# Side-chain swaps in a nanobody designed against CutA

The target was the divalent-cation tolerance protein CutA from Hyphomicrobium.

Target sequence: MSTNDKPPSRDIEEEPATPAGDVVMIYATFPDRSAALALGRELVEQGLAGCINVLPAMTSIYVWKGETETAEEAVLIAKLSRQGADRAVAHIVANHPYETPAVLVVPVVGGSSDYLNWVVGGTRP

Starting nanobody, numbered sequentially along the chain: QVQLVESGGGLVRTGGSLRLSCAASGSTSDIDLWKWYRQAPGLQREWIATIKSDGSIYYASSVEGRFTGSRENEETVYLYLNNLEPEDTAVYYCEVWILKKSESYWGQGTQVTVSS

Predicted starting complex, target first:
Amino acid sequence: MSTNDKPPSRDIEEEPATPAGDVVMIYATFPDRSAALALGRELVEQGLAGCINVLPAMTSIYVWKGETETAEEAVLIAKLSRQGADRAVAHIVANHPYETPAVLVVPVVGGSSDYLNWVVGGTRP
Amino acid sequence: QVQLVESGGGLVRTGGSLRLSCAASGSTSDIDLWKWYRQAPGLQREWIATIKSDGSIYYASSVEGRFTGSRENEETVYLYLNNLEPEDTAVYYCEVWILKKSESYWGQGTQVTVSS
């Protein structure tokens, strides 16, 4: 039952939210800095990310096939429009040295407006 | 150092097929990725396929179902282009990566022209 009456939508009368909801970060791990840089450069050159960062070293600890493993890896962080996330993930998986790579999409819930706009503008539609 | 030569391009009618090859020479045992790209006049270069050293192969959505990649051996990969359309007209390039050194090498490209 309802009513009637939810109030009318106010969809056009509010100021647009900051574009934070239009931006995501992708977190992906790589065997080393060179692998992360190679793929990160391509993401930017192909318009799949507005920018990327590479953290050259981290320690991973995980269970794989029943054994606890420790590895030294690198991290790729890519920043891009939410609209482009599926394409970027697919490209990373397609070109990743691992058979089952860690590739996560992380929503951006806020940030400086000029930076967020710049990221969206650097990501192809 | 790796040198690459693409071949197999040419003129073909709409609906036709071609087989491109990329032949590598030099230090080829360290190649991790074989990638195919194309570039039409006035457009940015487009990634179209990657062949990994473990045999797995990935395609851009724009060519999925029509193009097929394969690796003949450690020195040669192929790209089979089927159901060609005029928008497939481009110079096709092969790139290889040696990921541990962050090095890539490119061929000079082979022209594919699809006429109506």
């Amino acid at each position: 039952m309802s009513t009637n009456d939810k109030p009318p939508s106010r969809d056009i009368e509010e100021e647009p939210a900051t574009p934070a909801g239009d931006v995501v970060m992708i977190y992906a791990t790589f065997p080393d800095r060179s692998a992360a840089l190679a793929l990160g450069r391509e993401l930017v050159e192909q318009g799949l990310a507005g920018c990327i960062n590479v953290l050259p070293a981290m320690t991973s600890i995980y269970v794989w096939k029943g054994e606890t493993e420790t590895a030294e890896e690198a991290v790729l962080i890519a920043k891009l429009s939410r609209q482009g996330a599926d394409r970027a993930v697919a490209h990373i998986v397609a070109n990743h040295p691992y058979e089952t790579p860690a590739v996560l999409v992380v929503p951006v819930v806020g940030g400086s407006s000029d930076y967020l706009n710049w990221v969206v503008g650097g990501t192809r539609p | 150092q790796v040198q690459l030569v693409e071949s197999g391009g040419g003129l073909v009618r709409t609906g036709g097929s071609l087989r491109l090859s990329c032949a590598a020479s030099g230090s080829t045992s360290d190649i991790d990725l074989w990638k195919w790209y194309r570039q039409a006049p006035g457009l940015q270069r487009e990634w179209i396929a990657t062949i990994k050293s473990d045999g797995s192969i990935y395609y851009a959505s724009s060519v999925e179902g029509r193009f097929t990649g394969s690796r003949e051996n450690e020195e040669t990969v192929y790209l089979y282009l089927n159901n060609l359309e005029p928008e497939d007209t481009a110079v096709y390039y092969c790139e290889v990566w040696i990921l541990k050194k962050s090095e890539s090498y490119w061929g000079q490209g082979t022209q594919v022209t699809v006429s109506s």

All structures were predicted and all outcomes came from comparing modelled interfaces; nothing was measured.

## Trial 1: L33→H, Y58→R, E95→D

The swaps L33→H, Y58→R and E95→D were expected to reduce affinity sharply. Binder Y58 had rested against target A94, L33 had grazed target N95, and E95 had lain near the like-charged target E42. The variant could not be placed reliably, leaving the cause unresolved.

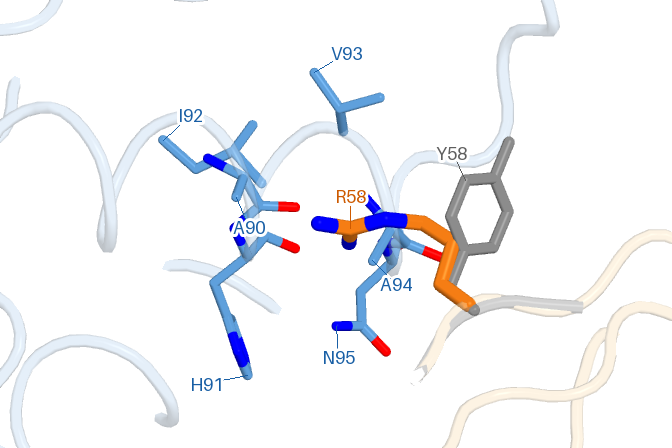
Y58→R overlaid on the parent pose near target V93, A94 and N95, with the old side chain gray, the new one orange and target residues blue. In every panel, a dashed line is a polar contact in that particular model; the text counts only contacts that most of the models share.

## Trial 2: T50→A, I57→A

With T50→A and I57→A in CDR2, the nanobody was less likely to bind, by the model. Binder T50 had hydrogen-bonded to target N95, whereas I57 had no consistent partner. Losing the threonine hydroxyl may have mattered here, but the new pose was uncertain.

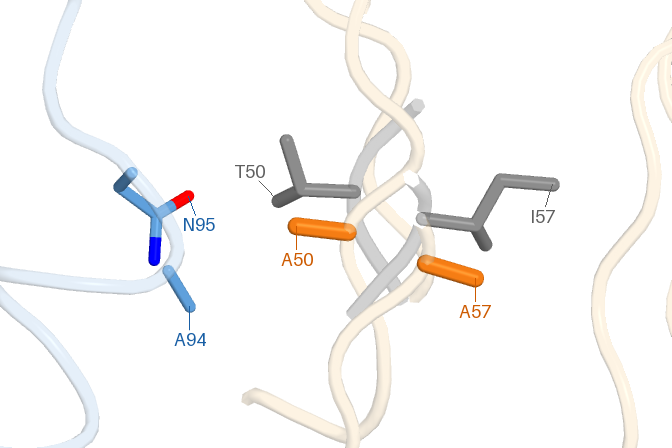
T50→A and I57→A, shown with target A94 and N95.

## Trial 3: K35→V, T50→I

Combining K35→V and T50→I made predicted binding far less likely. Binder K35 in CDR1 had formed a salt bridge with target E42 and, like T50, a hydrogen bond to target N95. Hydrocarbon side chains can make neither interaction, which may explain why no dependable pose emerged.

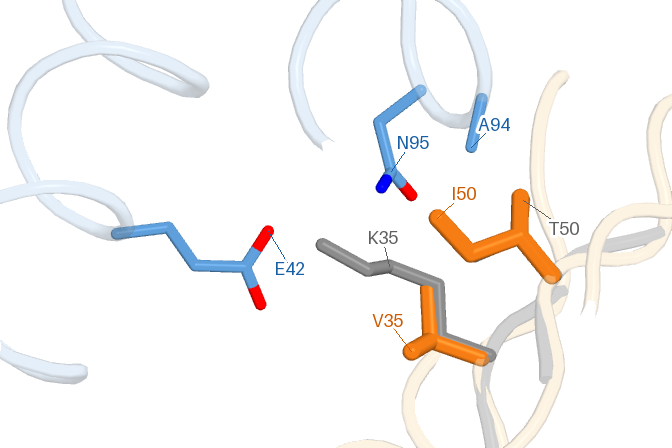
T50→I and K35→V overlaid on the parent pose near target E42, A94 and N95.

## Trial 4: K35→Y, K100→S

Reduced affinity was expected from K35→Y and K100→S. Tyrosine removed the charge that had paired with target E42. Binder K100 had bonded to target S34 through its backbone, which serine retains, so position 35 seemed the likelier cause, although the variant's placement was unreliable.

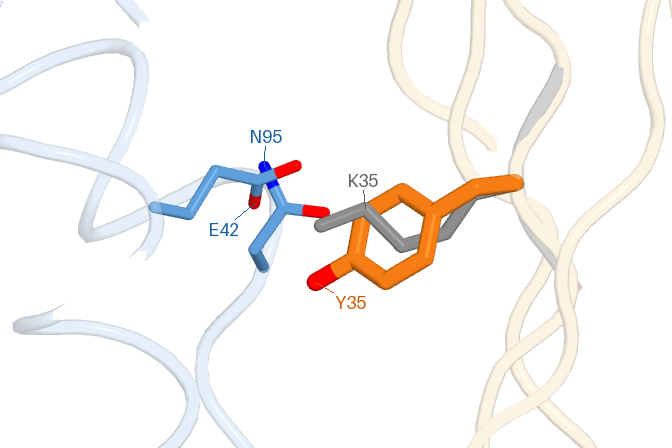
K35→Y overlaid on the parent pose beside target E42 and N95.

## Trial 5: L33→N, L99→M

The pair L33→N and L99→M was expected to reduce affinity greatly, so the starting design remained the parent sequence. Binder L33 had lightly touched target N95, and L99 in CDR3 had leaned on target P97. Without a trustworthy new pose, the contacts could not explain the loss.

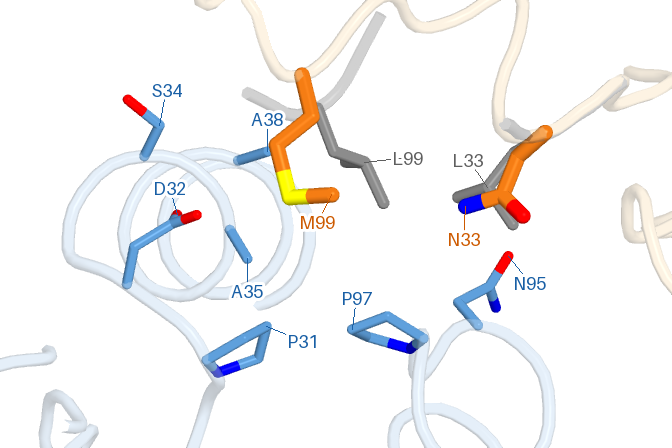
L99→M and L33→N overlaid on the parent pose near target P31, N95 and P97.

## Trial 6: D54→S, W97→Y

Together, D54→S and W97→Y were expected to enhance affinity, and both entered the parent sequence. In CDR2, D54 had lacked a steady partner, whereas S54 hydrogen-bonded to target E99; a neutral hydroxyl plausibly suited that carboxylate better than another acid. In CDR3, W97 had rested on target A38, while Y97 hydrogen-bonded to target D32 and packed against target P97.

The pose also shifted. Binder L33 gained packing against target H96 and P97, and framework W47 gained a hydrogen bond to target N95. The salt bridge from binder K35 to target E42 was lost, as was the packing of binder T50 and K52 against target N95.

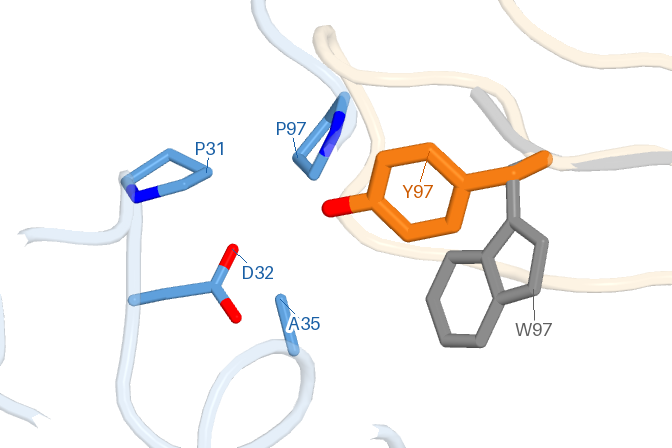
W97→Y near target P31, D32, A35 and P97, with the old binder overlaid on the new pose.

## Trial 7: K35→S, T50→Y, Y97→F

By the model, K35→S, T50→Y and Y97→F left the nanobody far less likely to bind than its new parent. Binder K35 and T50 had hydrogen-bonded to target N95, and Y97 to target D32. Serine may have been too short and tyrosine too bulky, while phenylalanine lacked the hydroxyl, but there was no reliable pose to check this against.

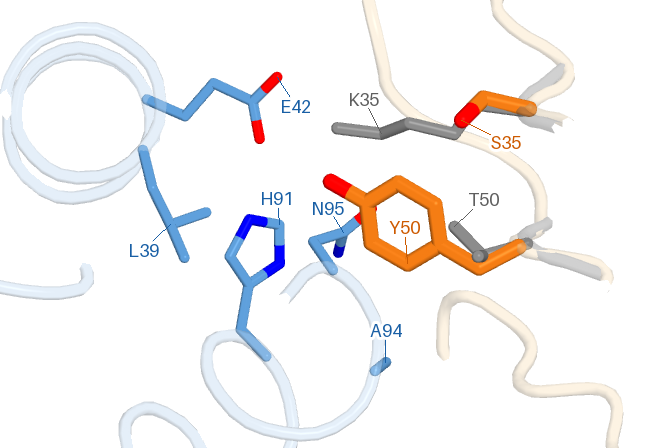
T50→Y and K35→S overlaid on the parent pose near target E42, A94 and N95.

## Trial 8: L33→V, L99→M, S102→Y

A large drop in affinity was expected for L33→V, L99→M and S102→Y. Binder L33 had packed against target H96 and P97, and L99 against target P31 and Y98, while S102 had hydrogen-bonded to target D32. The variant's pose was uncertain; valine's shorter reach or tyrosine's bulk could have disturbed these contacts.

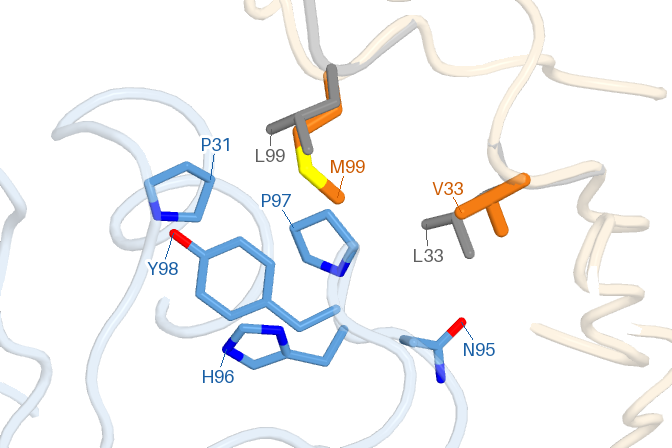
L99→M and L33→V overlaid on the parent pose near target P31, H96, P97 and Y98.

## Trial 9: S56→T, L99→M

With S56→T and L99→M, binding was more likely, by the model, and both swaps were carried forward. Binder M99 kept leucine's contacts with target P31 and Y98, while T56 only brushed target E99, to which serine had hydrogen-bonded. Binder Y97 gained packing against target A35, and S102 gained a backbone hydrogen bond to target S34. Flexible methionine may have let CDR3 settle, but neither swap was tested alone. Its presence here suggested that the accompanying swaps contributed to the losses in trials 5 and 8.

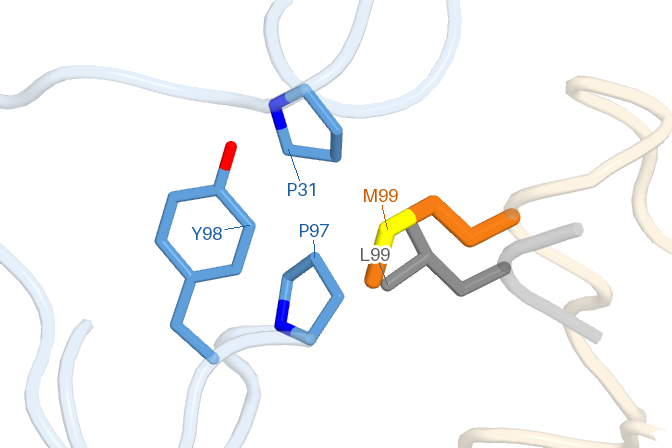
L99→M beside target P31, P97 and Y98.

## Trial 10: S54→D, Y97→W

The reversions S54→D and Y97→W were expected to reduce affinity markedly. Binder D54 put a negative charge beside target E99 in place of a hydrogen bond. Binder W97 contacted target A38 instead of D32, A35 and P97, and binder M99 lost its packing against target P31 and Y98. This supported trial 6, again without separating the two positions.

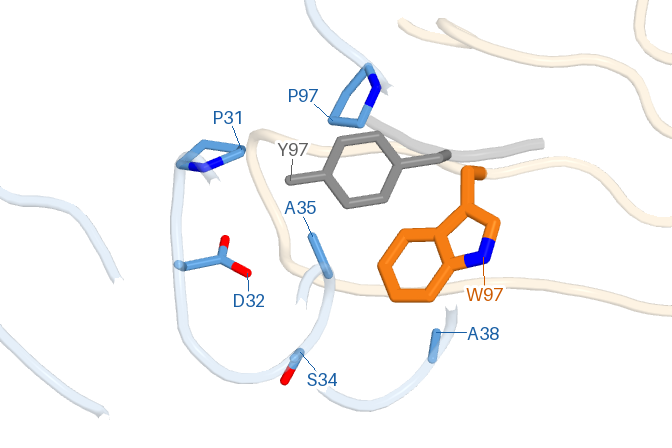
Y97→W among target D32, A35, A38 and P97.

## Trial 11: K52→R, S102→N

Introducing K52→R and S102→N lowered the modelled likelihood of binding. Arginine preserved lysine's hydrogen bonds to the backbone of target V93, H96 and Y98. Binder N102 still bonded to target D32 but lost the backbone bond to target S34. The pose shifted and binder L33 and K35 lost packing, which may have contributed.

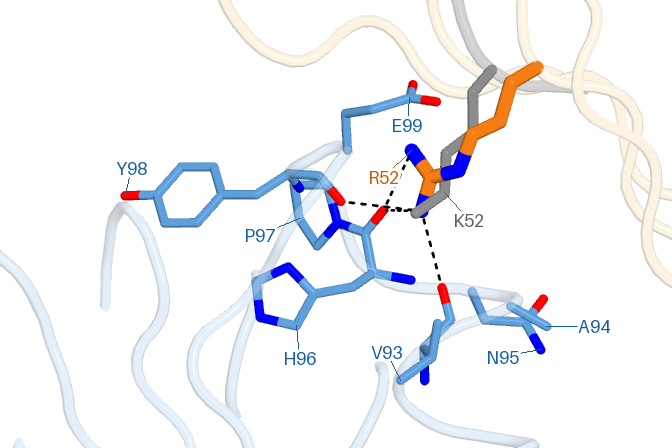
K52→R beside target V93, H96, Y98 and E99.

## Trial 12: T50→A, K101→E, E103→R

Enhanced affinity was expected from T50→A, K101→E and E103→R, and all three joined the parent sequence. Binder A50 gave up the hydrogen bond to target N95 and only grazed target A94. In CDR3, E101 had no steady contact and R103 barely reached target S34. These contacts did not explain the gain. Unlike trial 2, this trial suggested that the T50 hydroxyl was dispensable, though both the parent and the accompanying swaps differed.

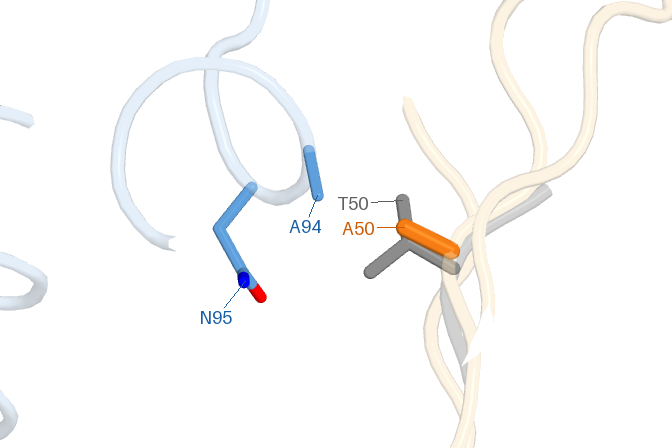
T50→A beside target A94 and N95.

## Trial 13: A50→P, S54→N

The variant carrying A50→P and S54→N was far less likely to bind, by the model. Binder P50 packed against target A94 and N95, but N54 touched target E99 without serine's hydrogen bond. Bonds from binder W47 to target N95 and from binder T56 to target E99, both present in this parent, also disappeared. Proline may have distorted the strand, or asparagine may have fitted poorly.

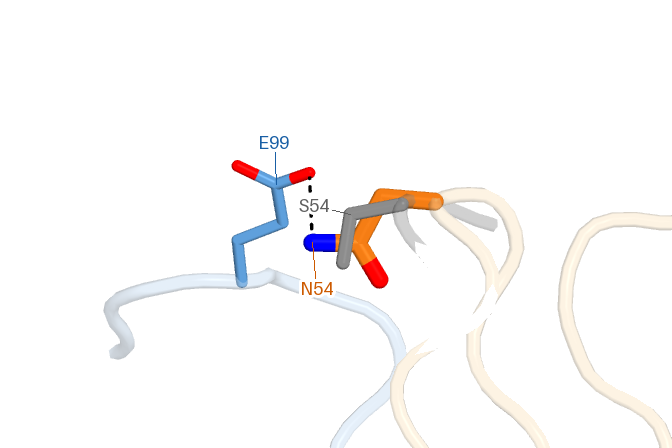
S54→N beside target E99.

## Trial 14: D32→L, Y58→W

The binder swaps D32→L and Y58→W were expected to reduce affinity steeply. Binder D32 in CDR1 had made only glancing contact with target P97, while Y58 had lain against target V93 and A94. The larger indole may not have fitted, but an uncertain pose left either swap suspect.

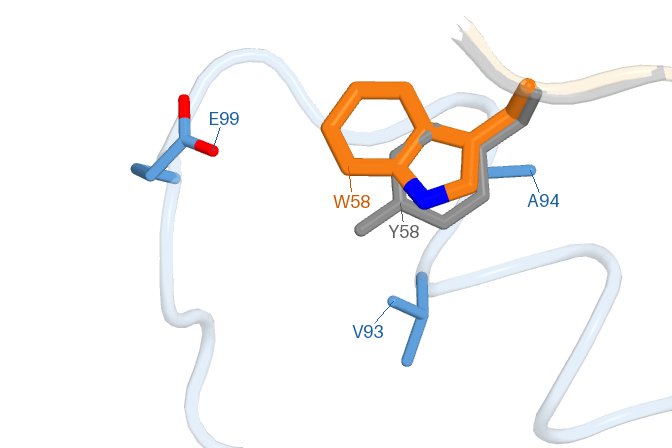
Y58→W overlaid on the parent pose near target V93, A94 and E99.

## Trial 15: K52→R, Y97→L

Predicted binding became less likely with K52→R and Y97→L. Arginine again kept the bonds to the target backbone. Leucine, however, scarcely reached target P97, whereas tyrosine had packed against target P31, A35 and P97 and bonded to target D32. Losing the ring and hydroxyl was a plausible cause, although a cost from arginine could not be excluded.

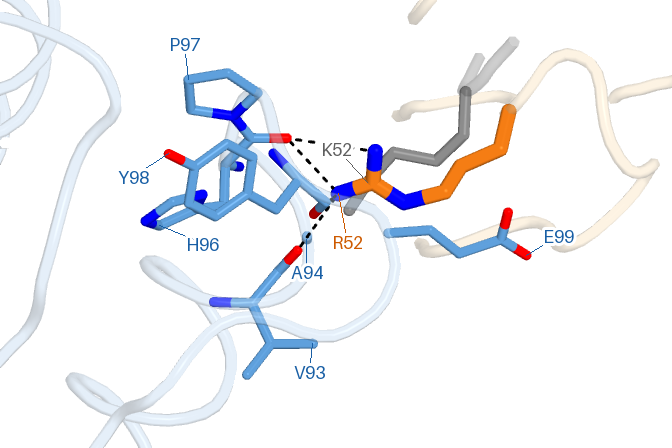
K52→R near target V93, H96, Y98 and E99.

## The resulting design

The best design came from trial 12 and carried T50→A, D54→S, S56→T, W97→Y, L99→M, K101→E and E103→R. By the model, it was far more likely to bind than the starting nanobody, and its interface was predicted with confidence.

Final sequence: QVQLVESGGGLVRTGGSLRLSCAASGSTSDIDLWKWYRQAPGLQREWIAAIKSSGTIYYASSVEGRFTGSRENEETVYLYLNNLEPEDTAVYYCEVYIMKESRSYWGQGTQVTVSS

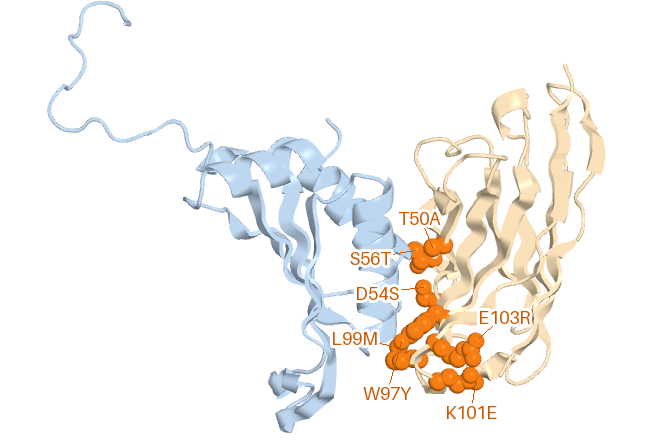
The final complex, with the target pale blue, the binder pale orange and side chains that differ from the start as orange spheres.

The predictions favored neutral hydroxyl groups facing the target's acids: binder S54 and T56 at target E99, binder Y97 and S102 at target D32, and binder Y37 at target E42. Binder K35 and W47 supplied hydrogen bonds to target N95, and the long donor K52 reached the target backbone. Nonpolar packing came from binder W47 and Y58 around target A94, and from the Y97 ring and flexible M99 around target P31. Small residues, alanine or threonine, were accommodated at binder position 50.

The predictions disfavored an acid at binder position 54 combined with tryptophan at 97. Variants that replaced binder L33, K35, K52, Y58, Y97 or S102, or put a bulky residue or proline at 50, also fared worse. Because every trial combined swaps, these predicted preferences could not be assigned firmly to single residues.